Mutations in a minibinder against a chitin-binding type-3 domain-containing protein

Target sequence: MDMIKLAAEMRTALQYFVTTLDAETQLDKMLEIPSMFPAYEVGKAYKVKDVISYGVNSVGDPQLYQVLQDHTSAAEWTPDTATSLYKAIGVTEGGYPVWVQPLGASDAYNTGDIVSHNGTLYISTMDGNVWSPETYPAGWEVYAE

Starting binder, 63 residues: SRRRRRRRYRRRLIRIIRVYLEWMRENGGDVDEAEEKFDAALDMVDNEDDVDEEDVEKLMDLL

Predicted complex (target, then binder):
């Protein structure tokens, strides 16, 4: 099996696929493959609704931002601080990432991870947590900010 | 560490495979053939002796 060729085929298809997604209606899909979005670049012309990555969130995934205004990026106006130009997506206003269904132990949540799910914050009570709060409530506690 | 890096690589690979198979299904691709290739690739990844460090670095750059 040529793993390099296989990975390149996936990246080509998925880098195109993410350009077809709408953050208002398909955010869940975008959050499954955040590494396929382009990273923030200085000096680049961005358009409204472009989605880019900048930095890493509290569970180790690239943090995504949606562009709010047509502009050319500048080094002093980064996505995490220039809130008139960029909106963090996949995260609550308090900075907690949205729960994304893990596929197995390699992307499971661990004790102390805090996520938002259907508008409620939860903290994981276990390592290797691959379940939603609905499927396995004992694996989560409601978290009060 | 080498083990922590390989764990992160596996995490990204599994997520990407899931979405790619769904994408192929929606675009009329041969999902059965793709699934067989991915099952074989995952078996190779689970055996650390089959993937050298240079290939791991290339895979990390692509995923």
């Amino acid at each position: 099996m040529d793993m390099i060729k296989l990975a390149a085929e996936m990246r080509t298809a998925l880098q195109y696929f993410v350009t077809t997604l709408d953050a208002e209606t398909q955010l869940d899909k975008m959050l499954e493959i955040p590494s396929m979005f382009p990273a923030y670049e200085v000096g680049k012309a961005y358009k409204v609704k472009d989605v880019i990555s900048y930095g890493v969130n509290s569970v180790g995934d690239p943090q995504l931002y949606q562009v709010l205004q047509d502009h050319t990026s500048a080094a002093e106006w980064t996505p995490d601080t220039a809130t008139s130009l960029y909106k963090a997506i996949g995260v609550t206003e308090g900075g907690y990432p949205v729960w994304v269904q893990p596929l197995g132990a390699s992307d499971a949540y661990n004790t102390g991870d805090i996520v938002s799910h259907n508008g409620t914050l939860y903290i994981s009570t276990m390592d290797g947590n691959v379940w939603s709060p609905e499927t396995y409530p004992a694996g989560w506690e409601v978290y009060a900010e | 560490s080498r083990r922590r890096r390989r764990r992160r690589y596996r995490r990204r690979l599994i997520r990407i495979i899931r979405v790619y198979l769904e994408w192929m299904r929606e675009n009329g691709g041969d999902v059965d053939e793709a699934e067989e290739k991915f099952d074989a690739a995952l078996d190779m990844v689970d055996n650390e002796d089959d993937v050298d460090e240079e290939d791991v670095e290339k895979l990390m750059d692509l995923l």

The site on the target combined a largely nonpolar helical surface (M3, I4, L6, A7, M10, L14, F17, M36) with a more charged region formed by K29, E32, D61 and the loop carrying L103, S106 and D107. The binder faced it with three helices. All structures were computed, and each statement about binding was a prediction from those models, not a measurement. Every step mutated the baseline, the best design so far, and was judged against it.

Step 1. R11H was predicted to be very harmful. Binder R11, in helix 1, had formed a salt bridge with target D61, hydrogen-bonded to the backbone of V59 and rested against S106 and D107. The variant could not be placed reliably on the target. Histidine is shorter and mostly uncharged, so it probably could not take over those interactions.

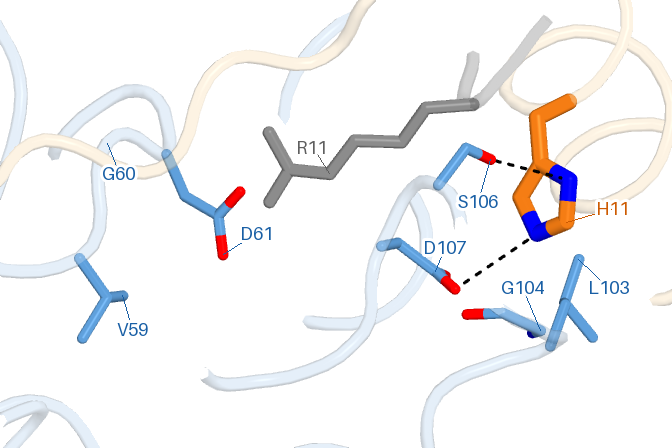
R11H near target V59, D61, S106 and D107, with the old side chain in gray, the new one in orange and target residues in blue. Only one of the repeated predictions is pictured each time, with dashes for its possible hydrogen bonds; the text goes by what most predictions agree on, which may be fewer bonds.

Step 2. E22Q with L63R was also predicted to be very harmful. Binder E22, in helix 1, had paired with target K29, and the terminal L63 had made a backbone hydrogen bond to target S35. No dependable model of the complex emerged. Glutamine lacks the charge for a salt bridge, and arginine adds a charge near target R11, but the two effects could not be separated.

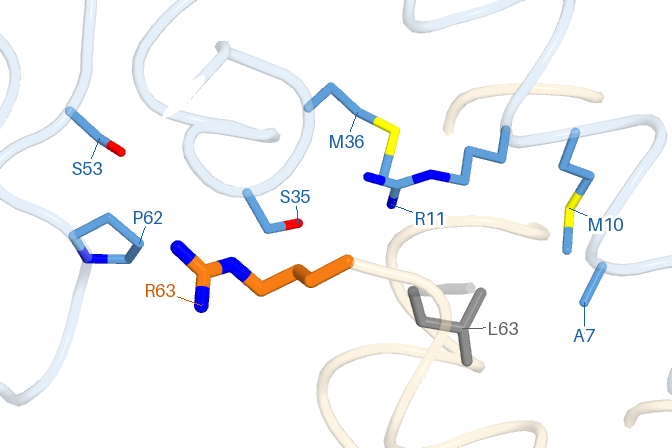
L63R laid onto the earlier design's pose, with target A7, M10, R11, S35 and M36.

Step 3. The combination of R11N, A41F and L62Y was predicted to be harmful and left the binding mode uncertain. Asparagine removed the binder's charge opposite target D61. The other mutations put aromatic rings where binder A41 (helix 2) had touched target M3 and binder L62 (helix 3) had met target I4, A7, A8 and R11. Lost charge or crowding could each have been responsible.

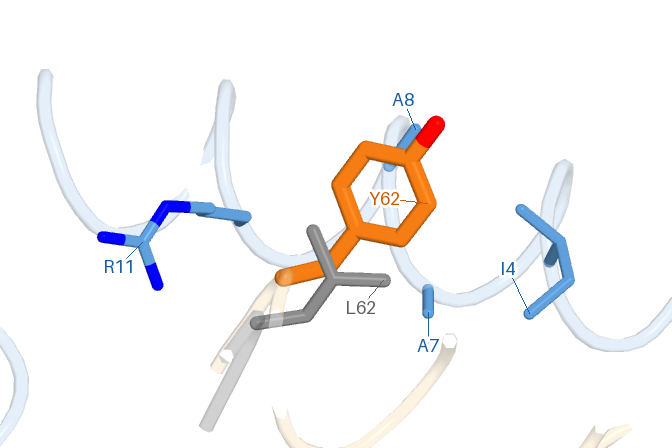
L62Y with target I4, A7, A8 and R11.

Step 4. For L62S alone, the prediction was severe harm, with no trustworthy placement of the binder. The leucine had covered target I4, A7 and A8 and lain against R11. A small polar serine would leave much of that surface bare, which suggested that the position needed nonpolar bulk.

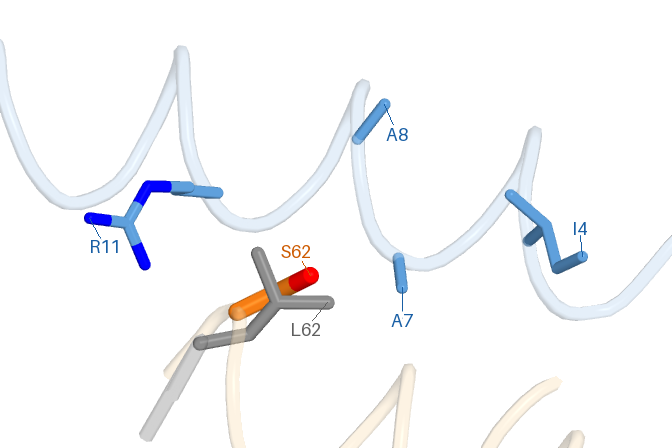
L62S with target I4, A7, A8 and R11.

Step 5. L63S was predicted to be highly harmful, and the model again failed to settle on a position. Binder L63 had bonded to target S35 through its backbone, which serine could also do, so the known contact did not explain the loss.

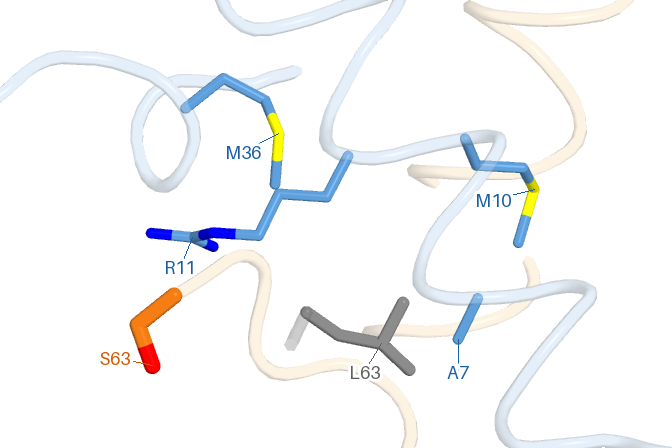
L63S laid onto the earlier design's pose, with target A7, M10, R11 and M36.

Step 6. V19N was predicted to do great harm. Binder V19, in helix 1, had nestled against target F17 and I33, and the variant had no well-defined binding mode. Burying an amide against those hydrophobic side chains would probably cost hydrogen bonds to water without replacing them.

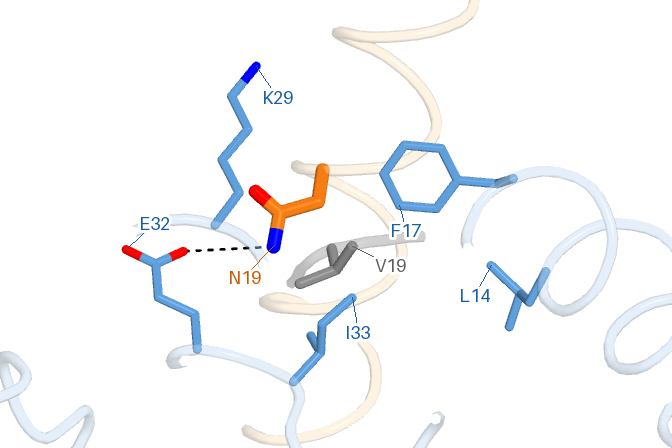
V19N with target L14, F17, K29, E32 and I33.

Step 7. Together, R15K and R18L in helix 1 were predicted to be harmful. Binder R15 had formed salt bridges with target D61 and D107, whereas K15 merely lay against E32 and L103. Binder L18 gave up the arginine's contact with target L103. Binder R11 also lost its hold on target V59 and D107, and binder I16 left target L14. Lysine may have been unable to span two carboxylates as arginine's broad tip had, although neither mutation was tested alone.

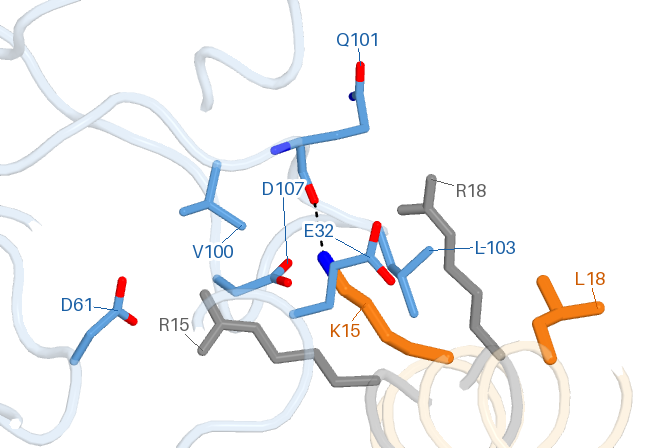
R15K and R18L with target E32, D61, L103 and D107.

Step 8. N27Q with K37F was predicted to be very helpful, and this variant became the baseline. Binder K37, in helix 2, had only grazed target L6, but F37 lay against M1, M3, L6, A7 and M10. Binder residue 27 had no lasting contact in either form. Binder V19, W23 and E33 gained contacts with target K29, Y16 and L6, respectively, while binder I16 and I17 left target M10 and Y20 left A13. An aromatic ring filling a methionine-rich patch was the likeliest source of the gain, though a contribution from Q27 could not be excluded.

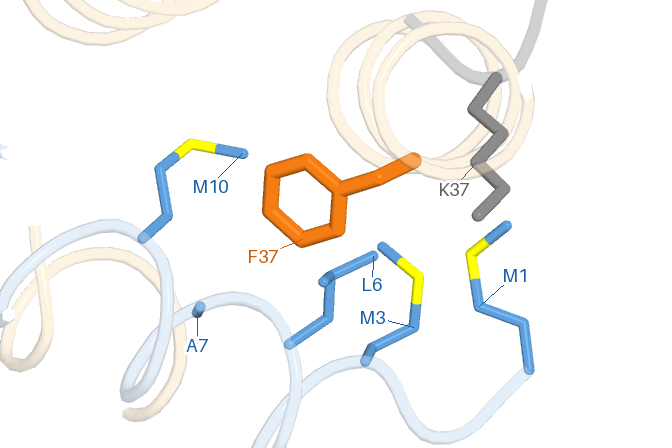
K37F with target M1, M3, L6, A7 and M10.

Step 9. V19H, F37K and L62I in combination were predicted to be very harmful. The complex could not be modelled with confidence. Binder V19 had been enclosed by target F17, K29, E32 and I33, where a larger, more polar histidine may have fitted poorly. F37K removed the ring from the patch around target M3 and M10, and L62I changed the shape facing target I4 and A7. The loss could not be assigned to any one of them.

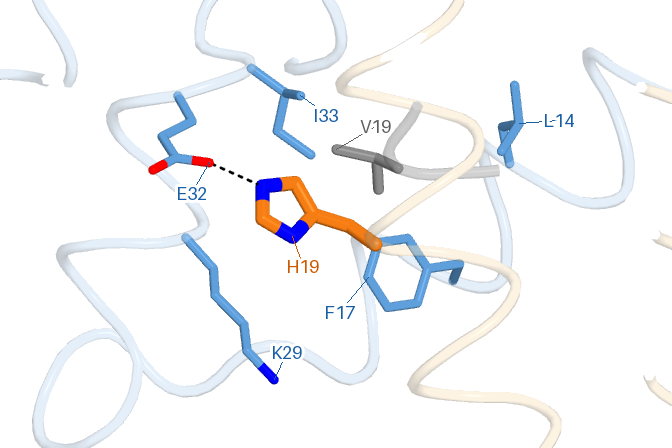
V19H with target L14, F17, K29, E32 and I33.

Step 10. R15F was predicted to be harmful. The binder arginine had touched target E32 and bridged D61 and D107. The phenylalanine instead met F17, K29, E32 and I33, and the binder shifted on the target. Binder R12 gained hydrogen bonds to the backbone of target L31 and E32, but binder R11 lost its salt bridge with D61, and binder I16 and R18 parted from target M36 and L103. The new contacts apparently did not make up for the lost charge pairs.

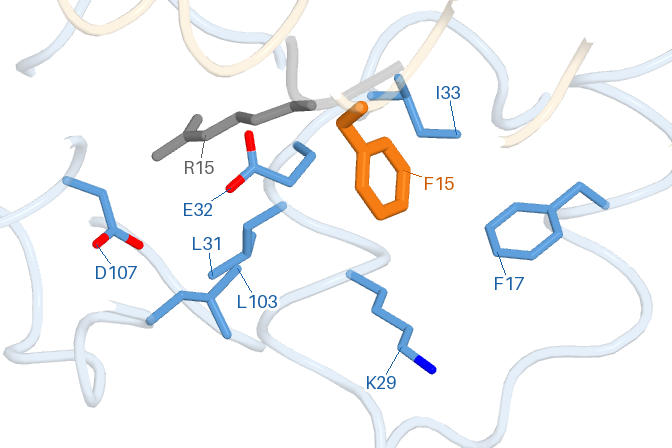
R15F with target F17, K29, E32, I33 and D107.

Step 11. With I14E, F37K and L62E, severe harm was predicted, and no credible complex was obtained. Each mutation put a charge where a hydrophobic binder residue had met nonpolar target surface: I14 at L103, F37 at the patch around M3 and M10, and L62 at I4 and A7. Burying unpaired charges is costly, which offered a plausible shared explanation.

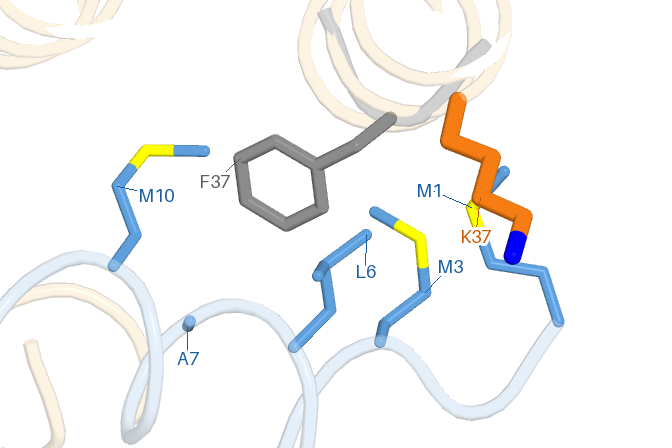
F37K laid onto the earlier design's pose, with target M1, M3, L6, A7 and M10.

Step 12. R11K, R18K and L62I were jointly predicted to be helpful, and all three were carried forward. Binder K11 kept the salt bridge with target D61 and touched S106 as well as D107. Binder K18 stayed against target L103 and gained a salt bridge with E32, although it approached the like-charged K29, and binder E22 came similarly close to target E32. Binder I62 added target A8 to its contacts with I4 and A7 but lost the backbone hydrogen bond to R11. Each mutation preserved the residue's chemical character, and the gain may have come from small refinements of fit at any of the three.

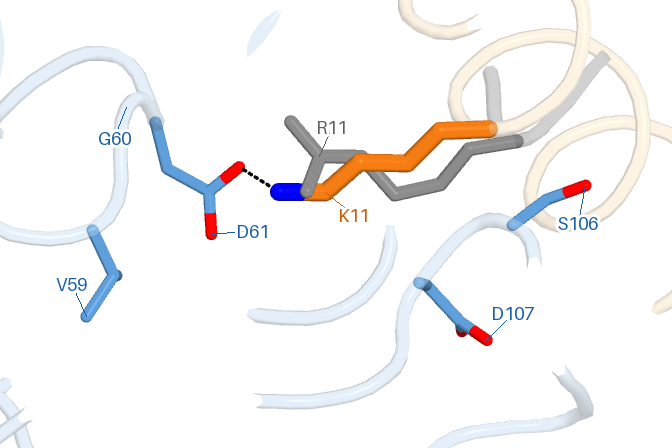
R11K with target V59, G60, D61, S106 and D107.

Step 13. R10Y, in helix 1, was predicted to be very harmful. Binder R10 had leaned on target S106, whereas the tyrosine made no persistent contact. Binder K11 also left S106, binder R15 lost its salt bridge with target D61, and binder F38 left target M10. New contacts, including a hydrogen bond from binder R15 to the backbone of target Q101, evidently did not compensate. The arginine may have helped to position its neighbors against this acidic region.

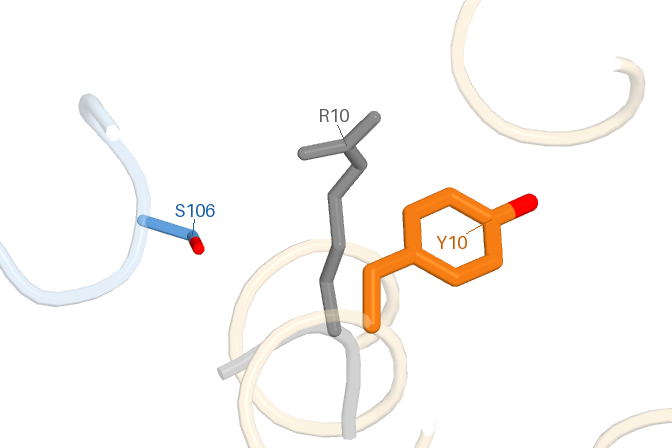
R10Y with target S106.

Step 14. The pair R10A and F38K was predicted to be highly harmful. Binder A10 scarcely reached target S106, and K38, in helix 2, lost the phenylalanine's contact with target M10. Binder Y20 and L59 gained contacts with target A13 and I4, and binder I62 regained its backbone bond to target R11. These were probably outweighed by the shortened side chain at position 10, the charge at the formerly hydrophobic position 38, or both.

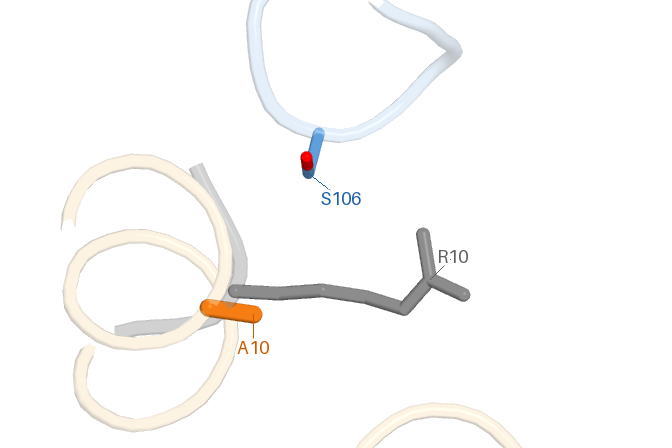
R10A with target S106.

Step 15. Great harm was predicted for F38M with L63Y. Binder M38 did not keep the contact with target M10. In this baseline, binder L63 touched target A7 and made a backbone hydrogen bond to R11, whereas Y63 touched both and bonded to the backbone of A7 instead. Binder I62 gained contact with target R11, and binder L59 left target M3. Hydrophobicity alone may not have sufficed at position 38, but the tyrosine could equally have disturbed the end of helix 3.

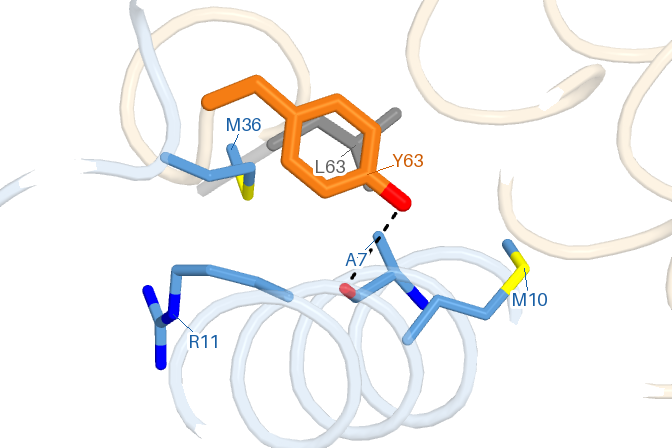
L63Y with target A7, M10, R11 and M36.

Step 16. F38Y with L63Q was likewise predicted to be very harmful. Despite keeping a ring, binder Y38 lost contact with target M10, and Q63 only brushed target R11. Binder R15 traded its salt bridge with target D61 for contact with L103, and binder R10 and W23 left target S106 and Y16. Binder I17 and Y20 regained target M10 and A13. Both mutations added polarity beside nonpolar surface, and either might have unsettled the interface.

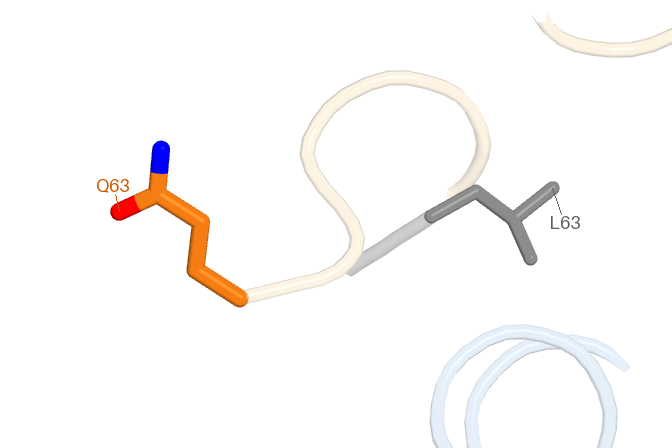
L63Q, with the old binder laid onto the new pose and no target residue close enough to be drawn.

Step 17. L59I, in helix 3, was predicted to be helpful and entered the baseline. The leucine had touched target M3, while the isoleucine reached both M3 and I4. Binder I62 also recovered its backbone hydrogen bond to target R11. Branching closer to the backbone probably improved the fit without sacrificing hydrophobicity. Similar contacts had appeared in step 14, so they were no guarantee of improvement when others were lost.

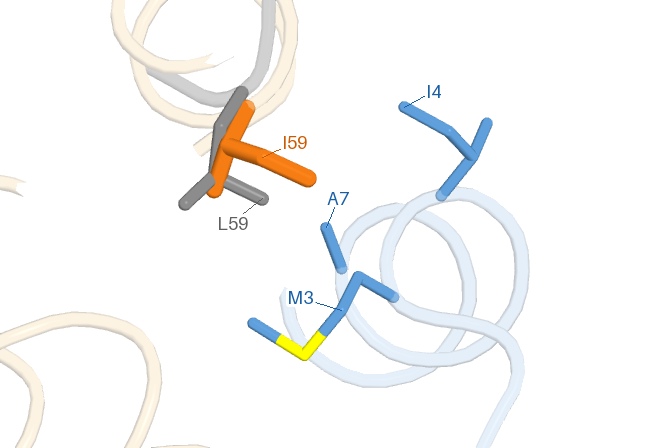
L59I with target M3, I4 and A7.

Step 18. R15M was predicted to be very harmful. Binder M15 still touched target E32 and also met L103, but the salt bridges with D61 and D107 were gone. Methionine is long and flexible yet uncharged, so the result pointed to the arginine's charged tip as the important feature, in agreement with steps 7 and 10.

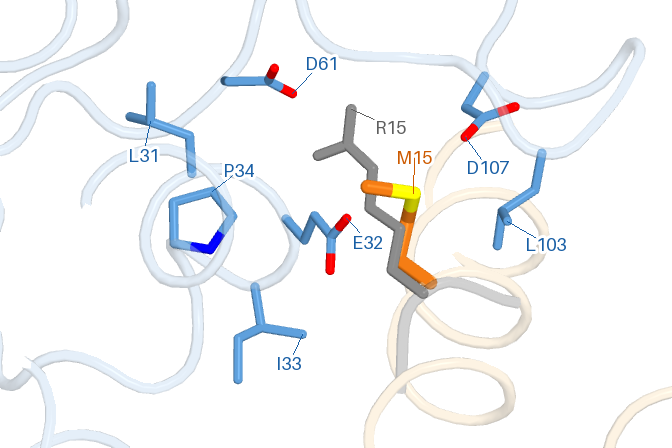
R15M with target E32, D61, L103 and D107.

The best design was that of step 17, carrying R11K, R18K, N27Q, K37F, L59I and L62I. It had a confidently modelled interface and was predicted to bind far better than the starting binder.

Final binder: SRRRRRRRYRKRLIRIIKVYLEWMREQGGDVDEAEEFFDAALDMVDNEDDVDEEDVEKIMDIL

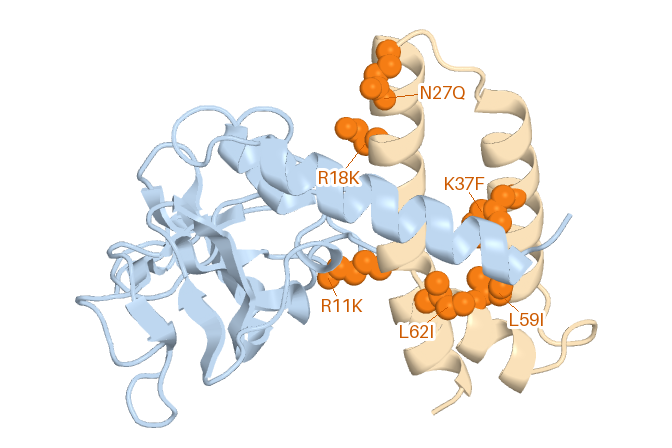
The whole final complex, with the target in pale blue, the binder in pale orange and the side chains that differ from the start as orange spheres.

On the target's nonpolar surface, the predictions favored close hydrophobic cover. The largest gain included phenylalanine at binder position 37, against target M3, L6, A7 and M10. Isoleucines at binder positions 59 and 62 suited the surface around target I4, and valine at position 19 suited target F17 and I33. Binder I16, Y20 and W23 extended this cover but were never mutated. Binder F38 and L63 were best retained, although F38 was only ever replaced alongside another residue.

In the charged region, the predictions favored long, positive side chains on the binder: arginine at position 15 to bridge target D61 and D107, lysine or arginine at position 11 for D61, and arginine at position 10 beside S106. Binder K18 and E22 paired with target E32 and K29, though their individual worth was not isolated. The predictions argued against removing the positive charge at binder positions 10, 11 or 15, against putting polar or charged groups at positions 19, 37, 62 or 63, and against trading the salt bridges of binder R15 for additional nonpolar contact.